The starting design was a 73-residue minibinder whose two helices lay across a largely helical surface of a TetR/AcrR family transcriptional regulator from Leptospiraceae.

Target sequence: MPAKKKSRKKEENSPVRGRPRTQDYEESILKATFELLASKGFYGFSIDDIVEKTGVARTTIYRRWPSKATLAMNTILTLISPYLDFPEGLSLEEGMIKQMKGLAGIFQGDYGKVISSVIGAAQDDAELAKAIKDDYLRPRRKIAVEYIKQGKHTGEFPDVSDSEVEGFIDLLYGGLYFRLLLKHKKPGLDGLETWIRQVFQTIRKK

Starting binder sequence: SSSSSSSSSARARARFRRALRRLIREMWRLFFEAARELRRHRGSPDLPPIEDRLAREWDALQRRILRLLARRN

Predicted structure:
């Protein structure tokens, strides 16, 4: 099925390739991984199941994702990445509310079940725990810190020390992540916006 | 000195930051307790609801955090 075009022809000006682009393999592998995570859980499938679903060779998969843990984490990151950016054109408070409500929305369906099951598996799997920390938590915390610091420079949050920024980020996102794990008591948006606004009122105090 | 208005304000803010860190540690402790409960299902996608006790503890912690935030100088 590969062997096509892209280039088809371009043979004259495309000197080398005959194999599919990396993005084609990546998307099919990540989709298969999500489906297996959703149906069988992290411990319920192997890389061989992905080979069977996609036709992609095991060595090709391992070249990009050295372990099932990194593949699972990258699968989750790809699914949630459209919801991680802060919108432009809003105050920092309104931008964060909008971004966090988007994340809360995806946590309530199959994405949330998969994410919760992976967090649970990470309690017994050090490689998975490291992937969550290194590939999601640390980068996202860095981005959120920069977002709040932007508000200090623009005057939206004039009286926030650097030591307080980390704590406020923990309050904002800890509430969101805890609602993910509670898994359905009710749609996770009840009280989330109120919580965020109350934290931001504290950040704005001089 | 220590009784000046700005010195008193600095001490109040230091107490706030220490109390905030303690409540954030409690928040993360609850988070990992919930995550350990999910572990008992070995990452299965058919996870049962988390115990009502953890939800009630989270609600109580949120109220304590909001009371602390209201006292920030």
């Amino acid at each position: 099925m590969p062997a096509k075009k892209k280039s088809r022809k371009k043979e004259e000006n495309s000197p080398v390739r005959g194999r599919p682009r990396t993005q084609d393999y990546e998307e099919s592998i990540l989709k298969a991984t999500f489906e297996l995570l959703a149906s069988k859980g992290f411990y319920g499938f192997s890389i061989d199941d992905i080979v069977e679903k996609t036709g992609v060779a095991r060595t090709t998969i391992y070249r990009r994702w050295p372990s099932k843990a990194t593949l699972a984490m990258n699968t989750i990151l790809t699914l949630i990445s459209p919801y991680l950016d802060f919108p432009e054109g809003l105050s920092l408070e309104e931008g964060m509310i909008k971004q966090m409500k988007g994340l809360a929305g995806i946590f309530q369906g199959d994405y949330g079940k998969v994410i919760s099951s992976v967090i649970g598996a990470a309690q017994d799997d050090a490689e998975l725990a490291k992937a969550i920390k290194d590939d999601y938590l640390r980068p996202r915390r860095k981005i959120a810190v920069e977002y709040i610091k932007q508000g200090k420079h623009t005057g939206e949050f004039p009286d926030v020390s650097d030591s307080e920024v980390e704590g406020f980020i923990d309050l904002l996102y800890g509430g969101l992540y805890f609602r993910l794990l509670l898994k359905h008591k009710k749609p996770g948006l009840d009280g989330l916006e109120t919580w965020i606004r109350q934290v931001f009122q504290t950040i704005r105090k001089k | 000195s220590s009784s000046s208005s700005s010195s008193s304000s600095a001490r109040a803010r230091a107490r706030f930051r220490r109390a905030l860190r303690r409540l954030i540690r409690e928040m993360w402790r609850l988070f990992f307790e919930a995550a350990r409960e999910l572990r008992r299902h070995r990452g299965s996608p058919d996870l049962p609801p988390i115990e009502d006790r953890l939800a009630r503890e989270w609600d109580a912690l949120q109220r304590r955090i909001l009371r602390l935030l209201a006292r920030r100088n």

The binder's first helix placed Leu20, Ile24 and Met27 against the target's Leu171, and Phe31 among the target's Ile119, Tyr177, Phe178 and Leu181. From the second helix, Gln62, Ile65 and Leu66 met the target's Trp195, while binder arginines formed salt bridges at the edges. All structures and binding effects described here were computed, not measured. Each variant was built on, and compared with, the best design so far, termed the template.

The first variant combined L20I, L38S and I65D, and predicted affinity decreased sharply. No reliable pose was obtained. In the template, Leu20 and Ile65 both touched the target's Leu171, and Leu38 met its Ser116. Burying an aspartate in so nonpolar a patch would be costly, although the three effects could not be separated.

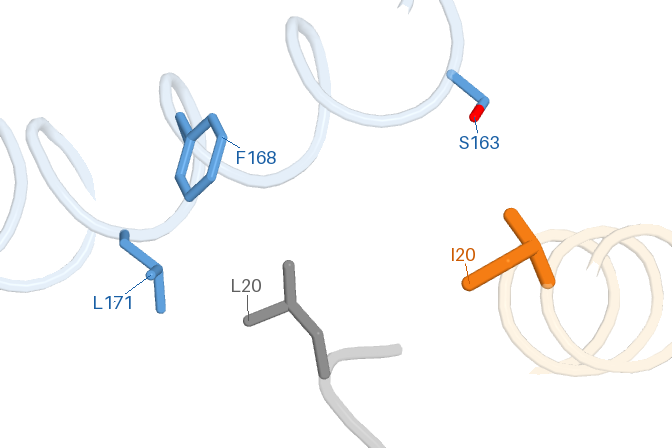
L20I overlaid on the template's pose near target Ser163, Phe168 and Leu171, with the old side chain gray, the new one orange and target residues blue. Here and below, any dashes link polar atoms that lie close in one sampled model; the discussion ignores those that don't recur across predictions.

With R17K, R42L and Q62R, computed binding went down. Lys17 and Arg62 retained their predecessors' contacts with the target's Glu164 and Trp195, and Leu42 reached target Ser117 and Gly120. Nothing in these contacts accounted for the decline.

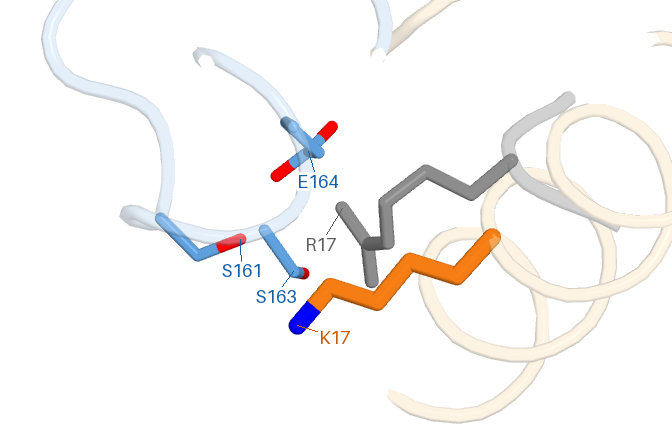
R17K beside target Ser161, Ser163 and Glu164.

Together, F31Y, I50F and L69I were predicted to be harmless. Tyr31 kept all the partners of Phe31, as might be expected from their shared ring. Phe50 lost hold of the target's Leu182, and Ile69 retained target Thr202 but not Leu171 or Val199. With no net gain, the template was unchanged.

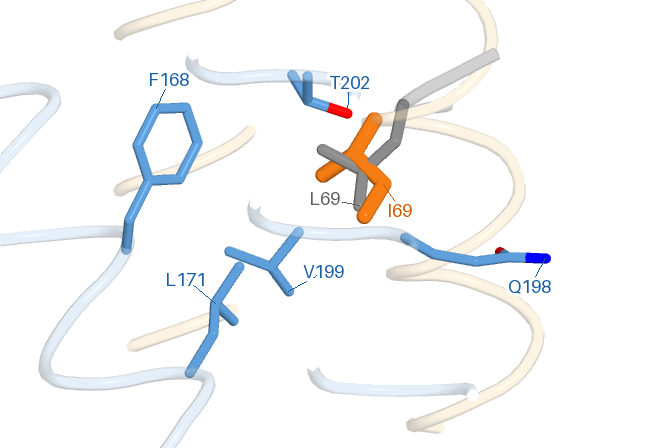
L69I among target Phe168, Leu171, Gln198, Val199 and Thr202.

The calculation disfavored F32R, L47P and A55L. Positions 32 and 47 had only grazed the target, while Leu55 exchanged the target's Leu182 for His184. The binder also lost the salt bridge from Arg13 to Glu164 and the contact from Leu69 to Leu171. Proline, which lacks a backbone amide hydrogen, may have disturbed the second helix.

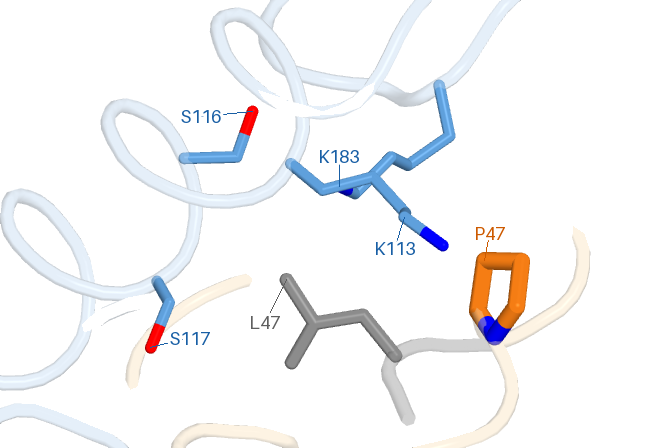
L47P near target Lys113, Ser116, Ser117 and Lys183.

R42V with L66F was expected to reduce affinity greatly. Val42, like the arginine, remained marginal, and Phe66 still lay against the target's Trp195 and Gln198. The ring may have fitted there less well than leucine, but the contacts did not explain so large a loss.

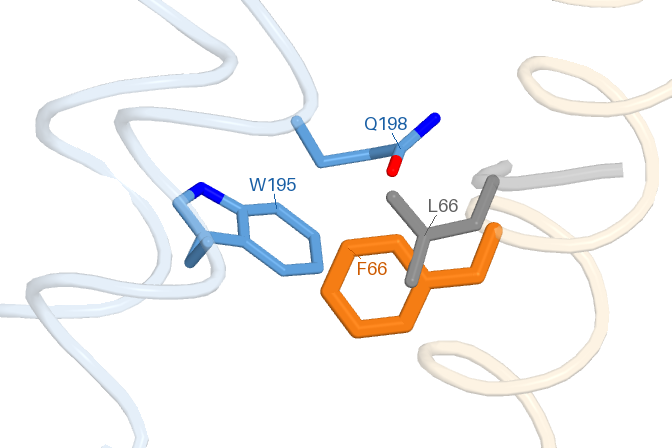
L66F against target Trp195 and Gln198.

Predicted affinity decreased with S44N and L47H. Asn44 only brushed the target's Ser117, whereas His47 touched it and hydrogen-bonded to Ser116. The binder's Leu69 again left the target's Leu171, suggesting that an exposed hydrogen bond was poor compensation for nonpolar packing.

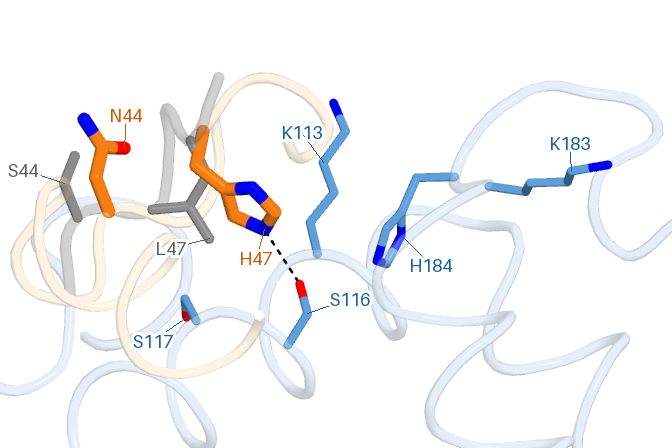
L47H and S44N near target Lys113, Ser116, Ser117, Lys183 and His184.

The combination of R17V, Q62R and L69K was predicted to be harmful. Val17 stayed beside the target's Glu164 and Arg62 beside Trp195, but Lys69 largely withdrew from the site formed by Leu171, Val199 and Thr202. Since isoleucine had been tolerated despite reduced contact, the charge of lysine was a plausible contributor.

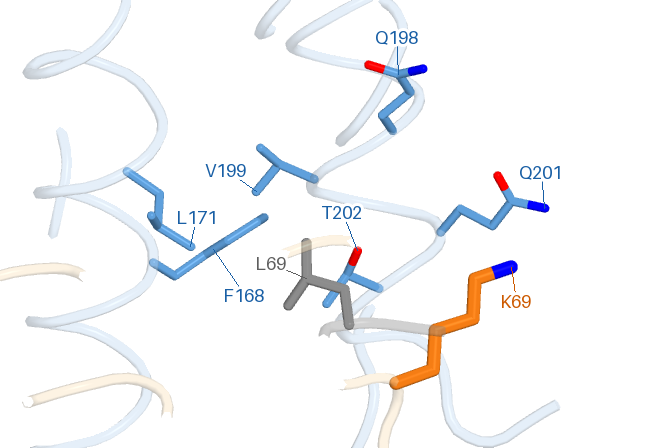
L69K with target Phe168, Leu171, Gln198, Val199, Gln201 and Thr202.

For R42V, Q62I and I65F, computed binding went down steeply. Val42 made no lasting contact, and Ile62 remained on the target's Trp195. Ile65 had spanned that tryptophan and Leu171, whereas Phe65 touched only the leucine, so shape may have mattered here as much as hydrophobicity.

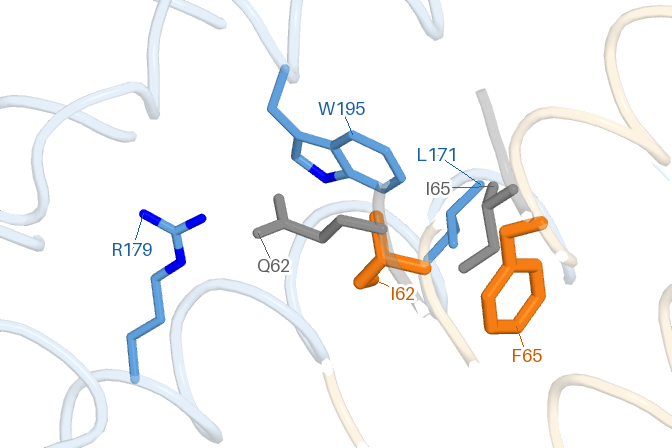
I65F and Q62I near target Leu171, Arg179 and Trp195.

A variant carrying R13H, R17T, F31D and Q62I was strongly disfavored by the calculation, and its position on the target was uncertain. It replaced the arginine that paired with target Asp159 and Glu164, and put a carboxylate where Phe31 had occupied a hydrophobic site. Either substitution could have been costly.

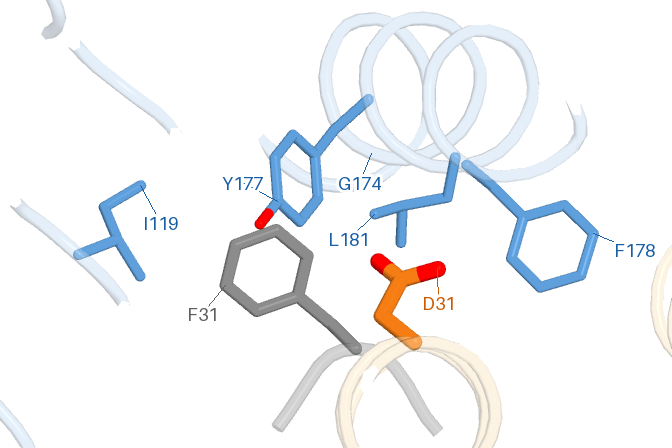
F31D with target Ile119, Gly174, Tyr177, Phe178 and Leu181.

R42I, I65M and L66M were predicted to be very harmful, and no dependable complex emerged. Arg42 had scarcely met the target, but Ile65 and Leu66 had both rested on its Trp195. Flexible methionines may have been unable to reproduce the fit of these branched side chains.

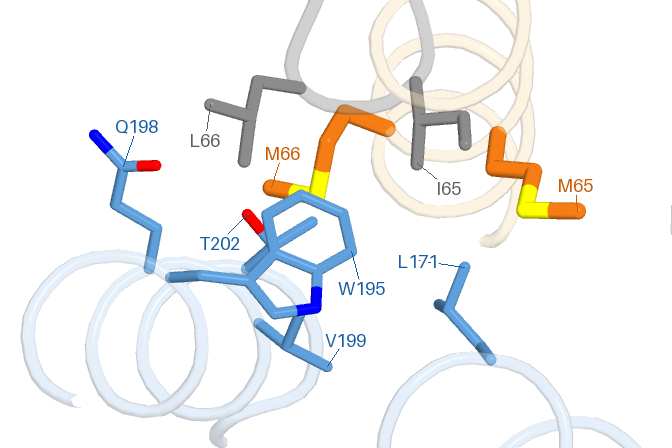
L66M and I65M near target Leu171, Trp195, Gln198, Val199 and Thr202.

P45W with A70Q was expected to enhance affinity, and this variant became the template. Pro45, in the binder's loop, had made only glancing contacts. Trp45 lay against the target's Leu181 and Lys183 and hydrogen-bonded to the Leu181 backbone, a suitable role for a large ring bearing an NH donor. Gln70 added a backbone hydrogen bond to target Lys205, so either substitution may have contributed.

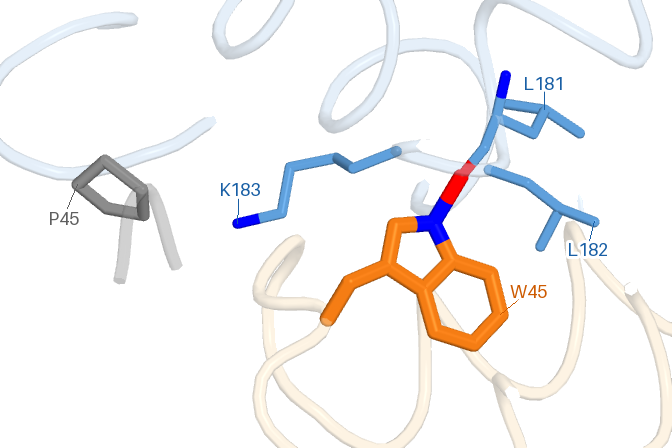
P45W beside target Leu181, Leu182 and Lys183, with the earlier binder overlaid on the new pose.

When F31M and I65Y were introduced, predicted affinity decreased markedly. Met31 kept only Phe178 of the target residues that had surrounded the phenylalanine. Tyr65 reached further, to target Phe168 and Val199, but the binder shifted, separating its Leu20 from Leu171 and breaking the salt bridge between Arg17 and Glu164. The bulkier ring may have gained its contacts by displacing the helices.

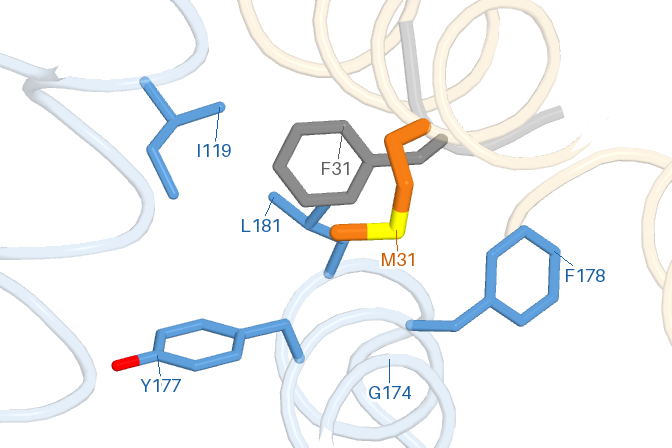
F31M with target Ile119, Gly174, Tyr177, Phe178 and Leu181.

Computed binding went down with R17L, F32R and R39N. Leu17 and Asn39 gave up salt bridges to the target's Glu164 and Asp124, although Asn39 hydrogen-bonded to Asp124 and the Gly120 backbone. Arg32 stayed peripheral, and the binder's Arg72 lost its hydrogen bonds to the backbone of target Thr202 and Lys205. No single cause could be assigned.

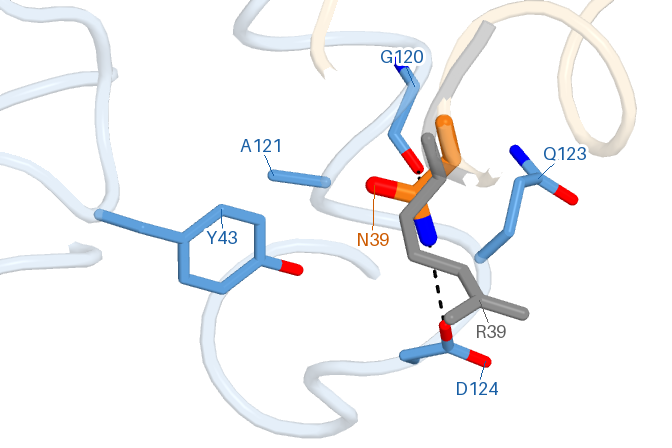
R39N near target Tyr43, Gly120, Ala121, Gln123 and Asp124.

The set F16W, R17L, A34G and A35L was predicted to be helpful and was carried forward. Trp16 extended from the target's Phe168 to Glu164, and Leu17 lay along Ser163 and Glu164, showing that a salt bridge was not required at this position. Gly34 retreated from target Leu181 as Leu35 moved onto it. The binder's Arg13 also paired with Asp159, and Arg21 hydrogen-bonded to Ser163. The gain probably reflected these adjustments jointly.

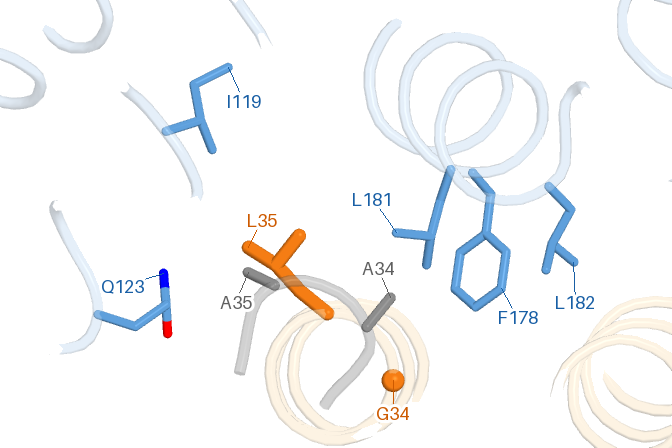
A35L and A34G near target Ile119, Gln123, Phe178, Leu181 and Leu182.

R39N paired with L66S was expected to reduce affinity severely, and the binder could not be placed with confidence. The substitutions removed both the charge that had faced the target's Asp124 and the leucine that had covered its Trp195. A small polar serine seemed a poor partner for that aromatic surface.

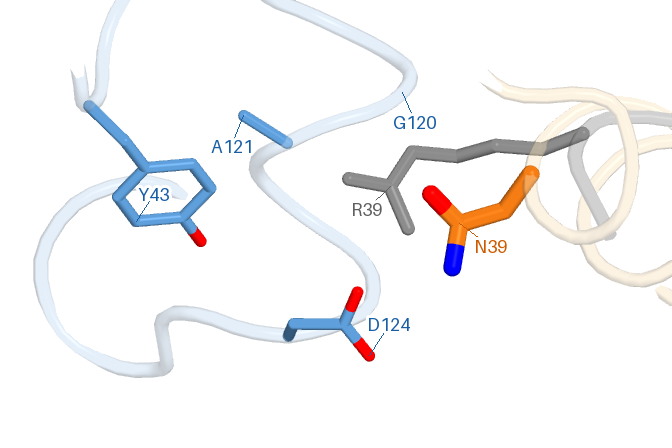
R39N overlaid on the template's pose near target Tyr43, Gly120, Ala121 and Asp124.

S9R and L35A left predicted affinity essentially unchanged, and the template was retained. Previously unengaged, position 9 now formed a salt bridge with the target's Asp159, while Ala35 kept Leu181 but lost Gln123. The effects may have cancelled, or both may have been small.

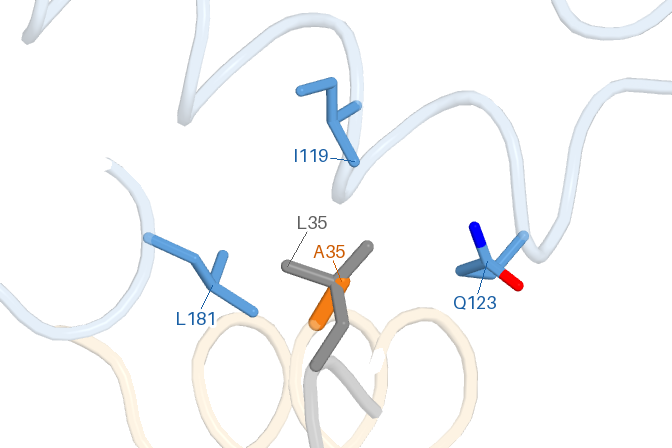
L35A with target Ile119, Gln123 and Leu181.

With R39N, E51R and Q70A, predicted affinity increased, giving a new template. Asn39 traded the salt bridge to target Asp124 for a hydrogen bond to the Gly120 backbone. Arg51 settled against the target's Leu182, which glutamate had only grazed, plausibly through its longer aliphatic stem. Restored Ala70 made a backbone hydrogen bond to Lys205, an interaction needing no particular side chain. Because R39N had also appeared in disfavored variants, their other substitutions or backgrounds probably mattered.

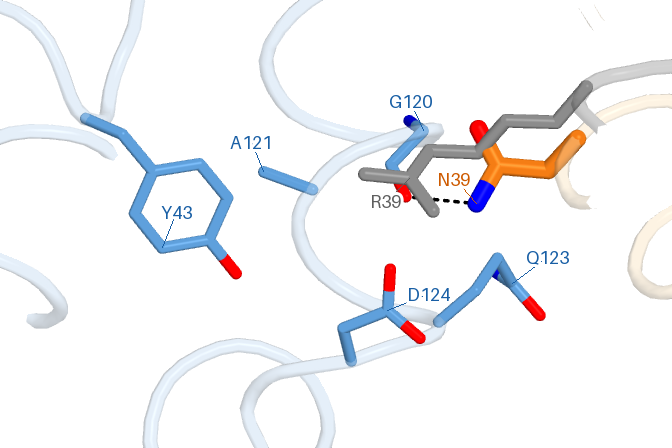
R39N among target Tyr43, Gly120, Ala121, Gln123 and Asp124.

The calculation heavily disfavored L54V with L66S. Val54 reached the target's Phe178, but Ser66 abandoned Trp195, leaving a backbone hydrogen bond to Gln198. In the first helix, Trp16 lost target Glu164 and Phe168, and Arg13 lost its salt bridge to Asp159. The recurrence of L66S in a large decline suggested that Leu66 helped to seat the whole binder.

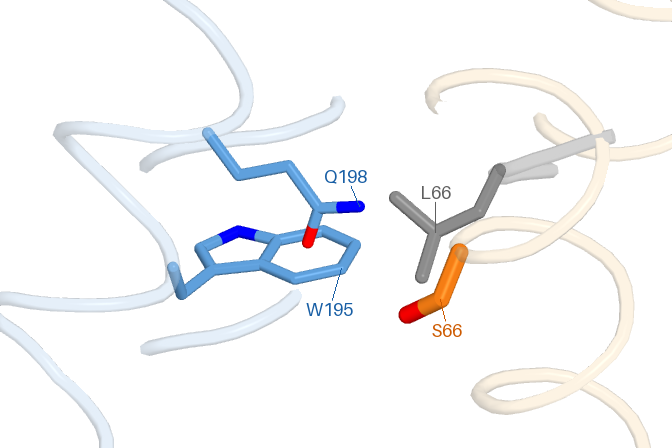
L66S beside target Trp195 and Gln198.

The best design overall was therefore the template produced by R39N, E51R and Q70A. It differed from the start by F16W, R17L, A34G, A35L, R39N, P45W and E51R, and had a confidently modelled interface and far stronger predicted binding, although Trp45 was no longer among its steady contacts.

Final binder sequence: SSSSSSSSSARARARWLRALRRLIREMWRLFFEGLRELNRHRGSWDLPPIRDRLAREWDALQRRILRLLARRN

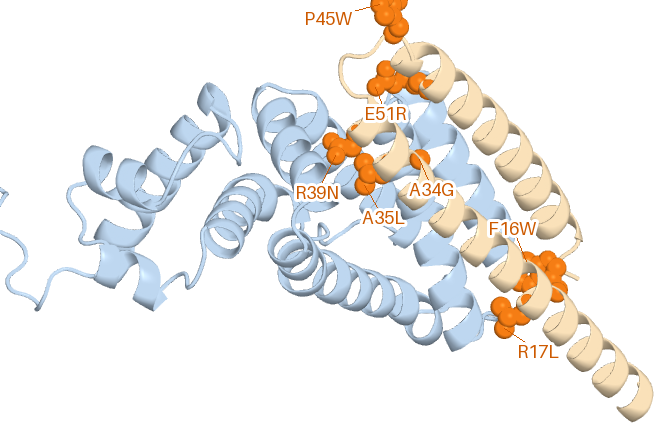
The final complex, with the target pale blue, the binder pale orange and side chains that differ from the start as orange spheres.

The predictions favored a binder that covered the target's nonpolar surface with closely fitting side chains. Binder Leu20, Ile24, Ile65 and Leu69 surrounded target Leu171, while Gln62, Ile65 and Leu66 covered Trp195. Trp28 and Trp58 lay over target Gly174 and Gly175, where the absence of side chains left room for rings, and an aromatic residue at position 31 suited Tyr177, Phe178 and Leu181. At the edges, Arg13 and Arg72 complemented the acidic patch of Asp159 and Glu164. Gains accompanied larger side chains at binder positions 16, 35, 45 and 51, although none was tested alone.

With the same reservation, the predictions argued against replacing Ile65 or Leu66, even with other hydrophobic residues, since every such variant suffered a large loss. They also disfavored a nonaromatic residue at position 31 and a charge at position 69, and no variant altering Phe32, Arg42, Leu47 or Gln62 matched its template. New peripheral contacts were favored mainly when the central packing was preserved.